# Replacements in a nanobody against a bacterial MmcQ/YjbR protein

A tryptophan was the lone aromatic residue at the largely helical site modelled on this target, a bacterial MmcQ/YjbR family DNA-binding protein. Around it lay aliphatic and charged side chains.

Target sequence: MARAGRCRCRPGRVQAGCRVSARGSPPLDRALVNLSTARRLALSLPDVTEEDHHGRPSFRVRGRIFATVPDQEHLNIFIEPMDVDGVVRLDPDVFAPVMWGQEVKGVRVHLPRASSVMVRDLLTAAWRRKAPKRGR

Starting nanobody: DVQLQASGGGSVQAGGSLRLSCVASQNSISDYILGWYRQVPGSQRERVALILGRIILLAGSVEGRFTISRDNAKNSIYLQMNNLKPEDSAVYYCRADNDRDYWGQGTQVTVSS

Folding the sequences together gives this model.
């Protein structure tokens, strides 16, 4: 009883009662996303810092940008370029490609129409891509 | 670390079906980005299907025909391929990505007209 609710078990280890998430903003998984929520999701990943990028926030893992904030309603998430078209096709009202010149760099997410689960999953994927990898 | 073993390829007539399997060993792949890719000799490798957490992506050329799934208890991912076409002929590779990229050895799919 003493650790129910407050001392959550390790996230990857589910026990009776332990999976009751301690760090839940419980409605976030189904709620529409605002910039404050997106920021919280990005900063929850290991070794992430928020730093200025040309006057707008960026999220970095050990100095490497994996997401940027172009305005109050959007988040650029730098997933693998080959996956961008697939994400856009899931919901073109929510997702658009981010282009630098002729190169696809990631996906732009329209936060008010996005789910927090999708934003979290995309941020995690971009973070993994940029985080230092163990030897090859 | 993870080792991936792909299987289930083979020869089939157009319109037929195959199910590819990829079994991971040594570690759970439940937290990995999982996918199937294919390559025809002389061409770039093409993404066929991907699992990003709860997001499932399919290449446009296979939507409605292919399904990617996972079975965490068997530490496996699958690609169900229905209504196969000759252009689906390729070597198919499973992929698991976390702190390193891990690839299966490939399994050949050949679709005859």
């Amino acid at each position: 009883m003493a650790r129910a609710g407050r001392c959550r078990c390790r996230p990857g280890r589910v026990q009776a009662g332990c999976r009751v998430s301690a760090r839940g903003s419980p409605p976030l998984d189904r709620a529409l996303v605002n910039l404050s929520t997106a920021r919280r999701l990005a900063l929850s990943l290991p070794d992430v810092t928020e730093e200025d990028h040309h006057g707008r926030p960026s999220f970095r893992v050990r100095g490497r940008i994996f997401a940027t904030v172009p305005d109050q309603e959007h988040l650029n998430i730098f997933i693998e370029p080959m996956d961008v078209d697939g994400v856009v096709r899931l919901d073109p009202d929510v997702f658009a490609p981010v282009m630098w010149g002729q190169e696809v760099k990631g996906v732009r997410v329209h936060l008010p129409r996005a789910s927090s689960v999708m934003v979290r999953d995309l941020l995690t994927a971009a973070w993994r891509r940029k985080a230092p990898k163990r030897g090859r | 670390d993870v080792q991936l073993q792909a299987s289930g390829g083979g020869s089939v007539q157009a319109g037929g079906s195959l199910r590819l399997s990829c079994v991971a060993s040594q570690n759970s792949i439940s937290d990995y980005i999982l996918g199937w890719y294919r390559q025809v000799p002389g061409s770039q490798r093409e993404r066929v299907a991907l699992i990003l957490g709860r997001i499932i992506l399919l290449a446009g050329s296979v939507e409605g025909r292919f399904t990617i799934s996972r079975d965490n208890a068997k530490n496996s991912i699958y690609l169900q391929m229905n209504n196969l076409k000759p252009e689906d002929s390729a070597v198919y590779y499973c992929r698991a990505d976390n702190d390193r990229d891990y690839w299966g050895q490939g399994t050949q799919v050949t679709v005859s007209s």

Every structure and outcome here was computed, and none was measured. Numbering is sequential along each chain and follows no antibody scheme.

At the start, the binder's CDR2 lay against the target's helices, while CDR1 and CDR3 hydrogen-bonded to target Arg128. Framework residues Arg47 and Glu63 formed salt bridges with target Asp83 and Arg89. Each step was compared with the best design so far, the parent sequence.

## Step 1: R54S+D99F

R54S+D99F was predicted to stabilize the complex. In CDR2, Arg54 had touched target Val117 and made a backbone hydrogen bond to Asp121. Ser54 gave up Val117, kept that bond and added another to Asp121. In CDR3, Phe99 traded the aspartate's salt bridge and backbone bond with target Arg134 for packing against Trp127 and Ala131, a natural setting for an aromatic ring. Either change could explain the gain, and both were carried forward.

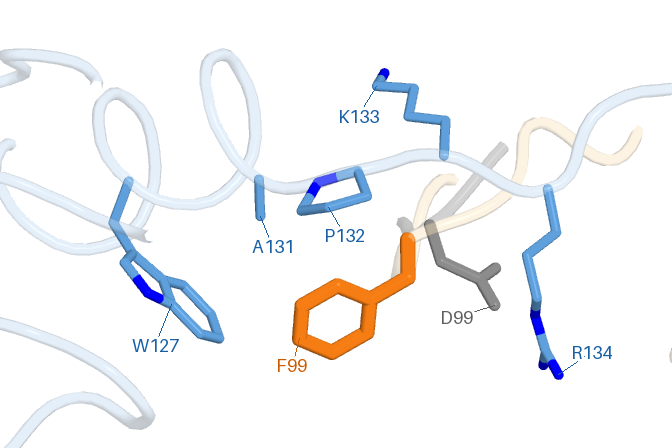
D99F beside target Trp127, Ala131 and Arg134, with the old side chain gray, the new one orange and target residues blue. Here and below, any dashes link polar atoms that lie close in one sampled model; some don't hold up in repeat predictions, and the text doesn't count them.

## Step 2: Y32R+N98R

The calculation strongly disfavored Y32R+N98R. Binder Tyr32, in CDR1, had only grazed target Arg128, while Asn98 had hydrogen-bonded to it. The variant had no reliable pose, so repulsion between Arg128 and the new arginines is only an inference.

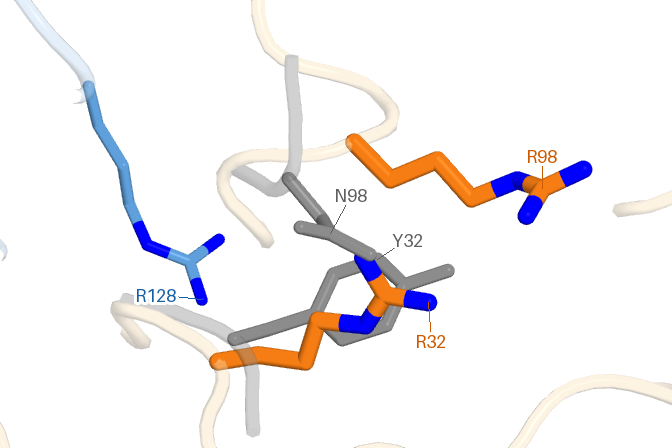
N98R and Y32R near target Arg128, with the variant laid onto the earlier design's pose.

## Step 3: D31Y+L50W

D31Y+L50W underperformed in silico. In CDR2, Trp50 packed against target Asp83, which leucine had scarcely reached. However, Tyr31 lost the backbone bond to Arg128 and found no stable partner. Binder Ile33 also left Ala125, and Asn98 lost its bond to Arg128. Loosening around that arginine may have outweighed the new packing.

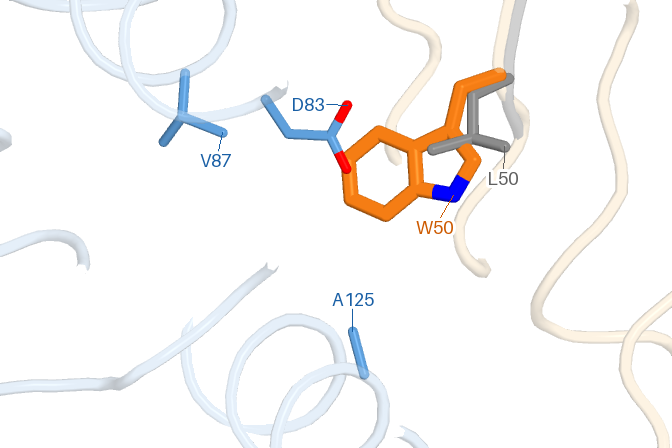
L50W with target Asp83, Val87 and Ala125.

## Step 4: L52T+R95W

L52T+R95W was computed to be highly unfavorable. Binder Leu52 had rested on target Ala125, and Arg95 had sat near the like-charged Lys133. No trustworthy pose emerged. Threonine may have offered too little hydrophobic surface, or tryptophan may have been too bulky for its place in CDR3.

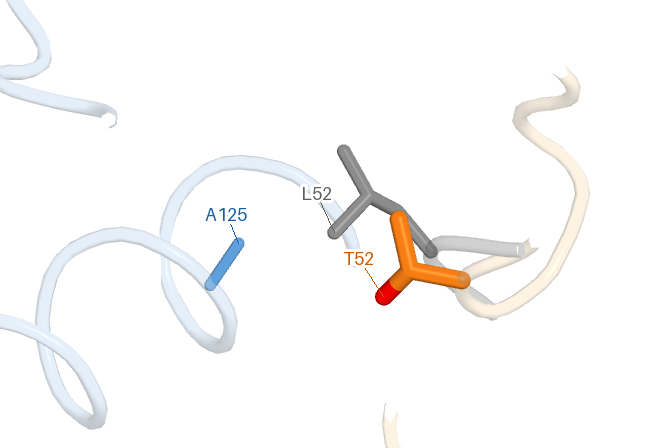
L52T beside target Ala125.

## Step 5: L50Q+G53A

L50Q+G53A was predicted to destabilize the complex severely, and the variant could not be placed with confidence. Binder Leu50 and Gly53 had made only marginal contact with target Asp83 and Asp121, respectively, so the contacts do not explain the loss. Glycine might permit a CDR2 turn that alanine strains.

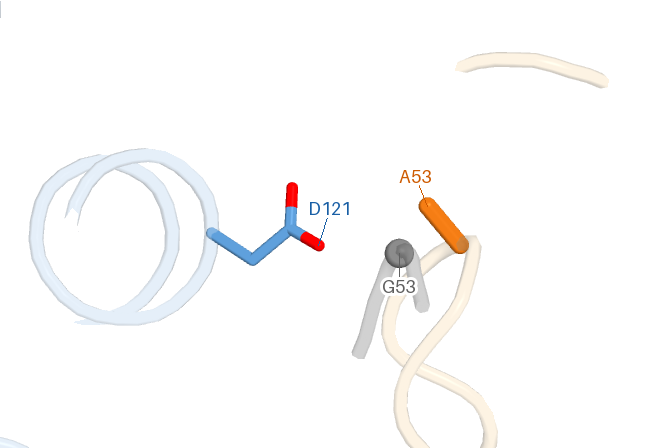
G53A near target Asp121, with the variant laid onto the earlier design's pose.

## Step 6: I56K

I56K made essentially no difference to the calculation. Both side chains only brushed target Leu90, suggesting that this CDR2 position lay too far out for its chemistry to matter much. The parent sequence kept isoleucine.

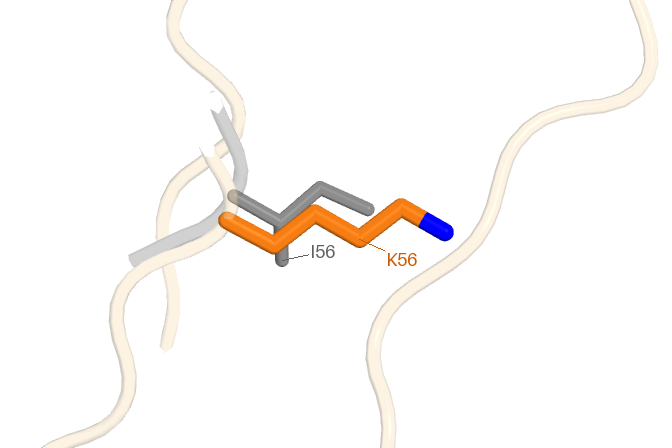
I56K, with no target residue close enough to be drawn.

## Step 7: R95H+F99G

R95H+F99G underperformed by a wide margin in silico and yielded no dependable pose. Histidine should have eased any repulsion from target Lys133, but glycine removed the ring that had packed on Trp127 and Ala131. That loss is a plausible cause, although both failed variants at position 95 also shared the removal of arginine.

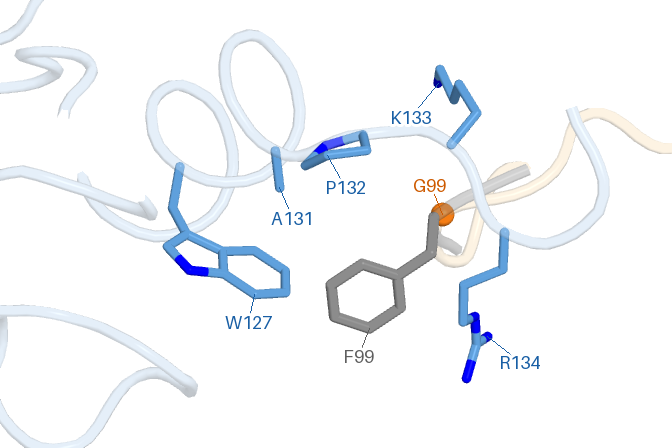
F99G with target Trp127, Ala131 and their neighbors.

## Step 8: L52F+L58Y

The calculation favored L52F+L58Y. Where Leu52 had packed only on target Ala125, Phe52 spread across Asp121, Thr124, Ala125 and Arg128, as a broad ring can along a helix. Leu58 had hardly touched target Arg89, whereas Tyr58 made a backbone hydrogen bond to it. Nearby, binder Ile55 exchanged contact with Met118 for Asp121. Both replacements joined the parent sequence, their separate contributions unknown.

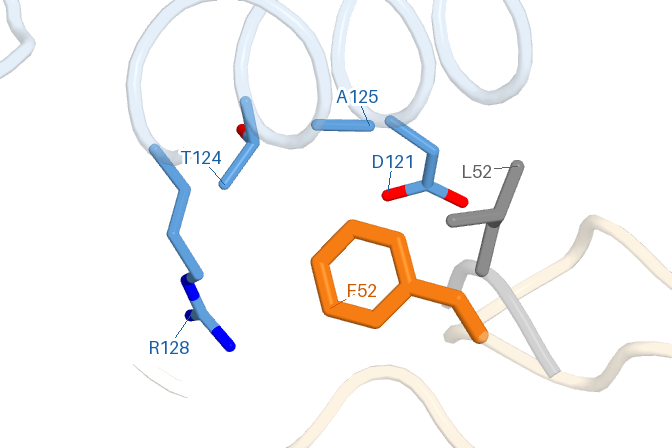
L52F against target Asp121, Thr124, Ala125 and Arg128.

## Step 9: L50V

L50V was computed to be about neutral and was not kept. Like leucine, valine made little contact with target Asp83, and neither could complement its charge. Binder Phe52 shifted from Thr124 to Leu122 with no evident net effect.

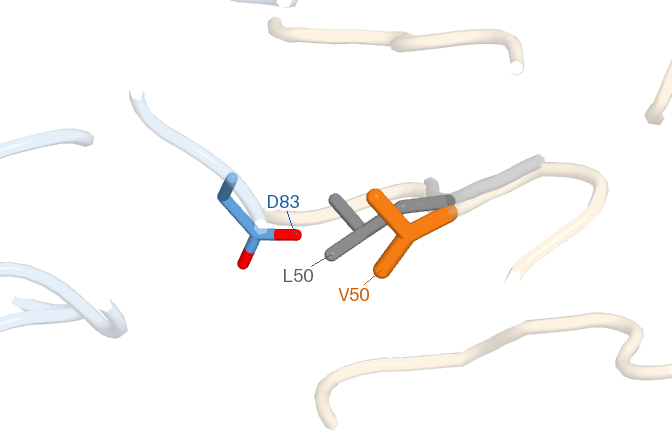
L50V near target Asp83.

## Step 10: L57F

L57F alone was predicted to destabilize the complex greatly. Binder Leu57 had nestled among target Asp83, Gly86, Val87 and Leu90, where the glycine's missing side chain leaves room on the helix. With phenylalanine, no credible pose remained, suggesting that the space could not accept a larger, rigid ring.

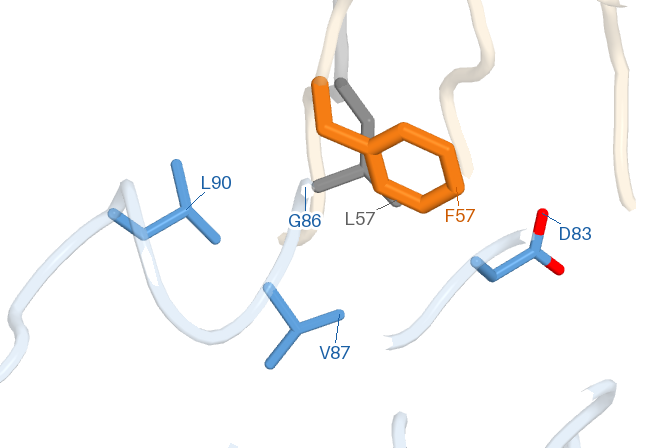
L57F with target Asp83, Gly86, Val87 and Leu90.

## Step 11: S54M

S54M was disfavored by the calculation. Met54 reached target Val117 and kept the backbone bond to Asp121, but lost the additional bond that serine had made. Binder Arg100 also lost contact with target Arg136. A small hydroxyl donor apparently suited Asp121 better than a long nonpolar chain.

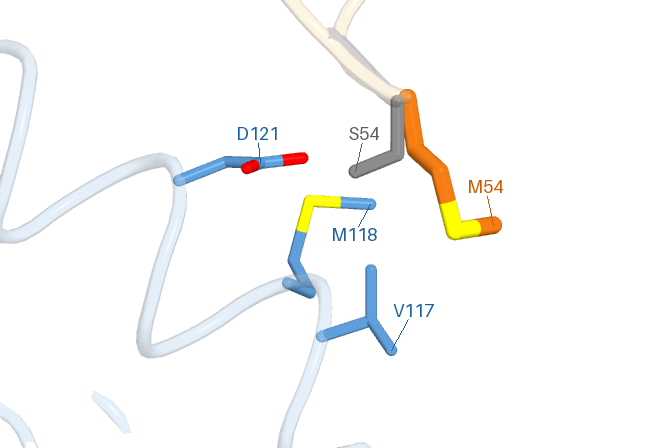
S54M with target Val117, Met118 and Asp121.

## Step 12: I33T+I55M

I33T+I55M was computed to be unfavorable. Met55 kept target Leu122 and reached Leu90 and Met118, while leaving Asp121. In CDR1, Thr33 lost isoleucine's packing on Ala125, and target Arg128 lost its contacts with binder Asp31 and Phe99. As in step 3, weakening around Ala125 and Arg128 may have cost more than the new packing gained.

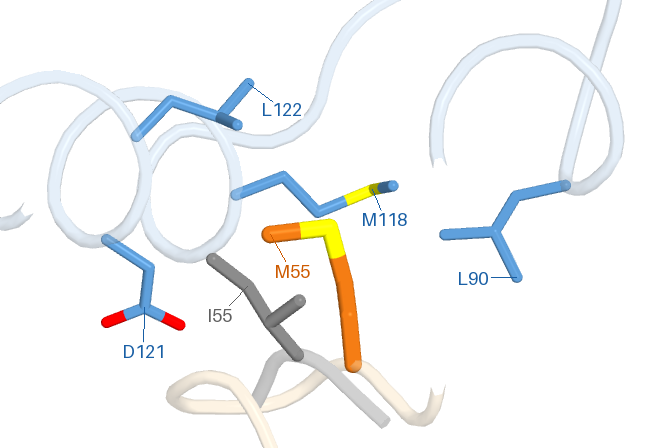
I55M among target Leu90, Met118, Asp121 and Leu122.

## Step 13: F52I+I55R

F52I+I55R fell far behind the parent sequence in silico, with no convincing pose. It removed the ring lying across target Ala125 and put a charge where binder Ile55 had packed on Asp121 and Leu122. Arginine could in principle pair with Asp121, but the otherwise greasy surroundings may have opposed it. Either replacement could be responsible.

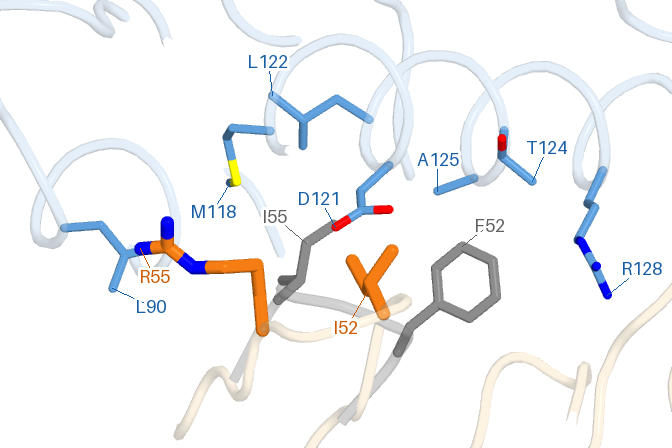
F52I and I55R with target residues including Leu90, Met118, Asp121, Leu122 and Ala125.

## Step 14: S54D+L57I

S54D+L57I was strongly disfavored by the calculation. Asp54 kept the backbone bond and touched target Val117, but replaced serine's extra bond with a negative charge beside Asp121. Ile57 contacted the same target residues as leucine, while binder Arg47 lost its packing on Met82. Charge repulsion is the more visible explanation, though isoleucine's different branching may also have fitted poorly.

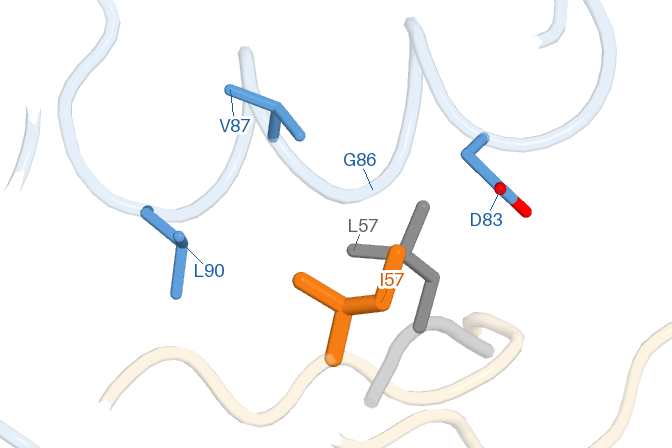
L57I with target Asp83, Gly86, Val87 and Leu90.

## Step 15: L50K

L50K outperformed the parent sequence in silico and was kept. Leucine had barely reached target Asp83, whereas Lys50 packed against it and formed salt bridges with both Asp83 and Glu80. Binder Arg47 gained a hydrogen bond to the Met82 backbone, and Ile55 regained Met118. Lysine probably succeeded by combining reach with a positive charge, which leucine, valine, glutamine and tryptophan all lacked.

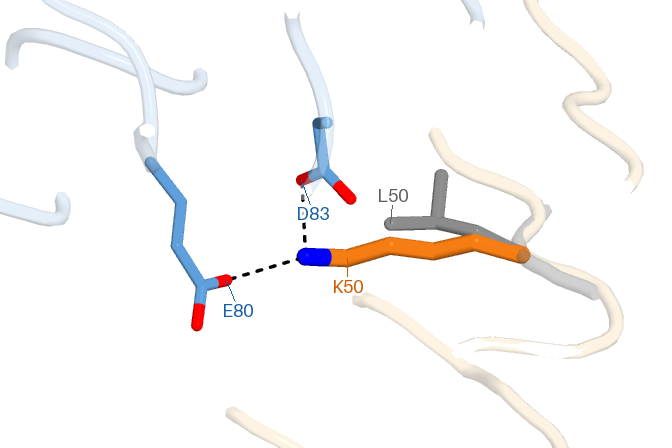
L50K with target Glu80 and Asp83.

## The resulting design

The best design carried L50K+L52F+R54S+L58Y+D99F. It was predicted to form a much more favorable complex than the starting nanobody, with a confidently modelled interface.

Final sequence: DVQLQASGGGSVQAGGSLRLSCVASQNSISDYILGWYRQVPGSQRERVAKIFGSIILYAGSVEGRFTISRDNAKNSIYLQMNNLKPEDSAVYYCRADNFRDYWGQGTQVTVSS

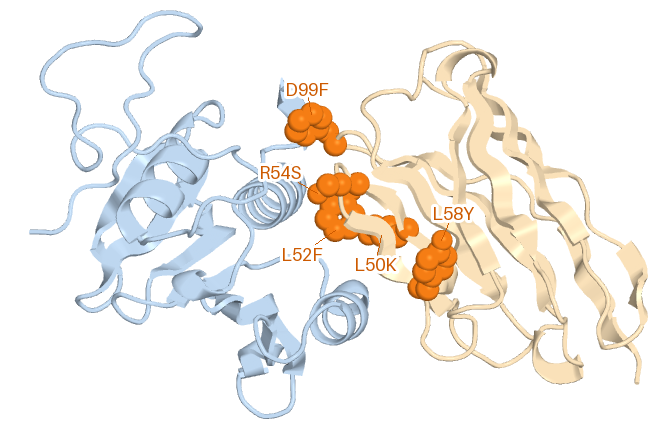
The whole final complex, with the target pale blue, the binder pale orange and side chains that differ from the start as orange spheres.

## What the predictions favor against this target

The predictions favored positive charge facing target Glu80 and Asp83, supplied by binder Lys50 together with Arg47 and Arg95. Along the helices, they favored leucine at binder position 57 over target Gly86 and Val87, and a small hydrogen-bond donor at 54 for Asp121. These preferences at 50, 54 and 57 had direct support from single replacements.

Paired replacements pointed to aromatic rings at binder position 52, over target Leu122 and Ala125, and at 99, against Trp127 and Ala131, with isoleucines retained at 33 and 55. The best model also kept binder Asp31 and Asn98 bonded to target Arg128, and Tyr58 and Glu63 engaged with Arg89.

The replacements to avoid, by these calculations, were phenylalanine at 57 and methionine at 54. Less certainly, the predictions argued against acid beside Asp121, added arginines near Arg128, smaller side chains at 52 or 99, and replacing binder Gly53 or Arg95.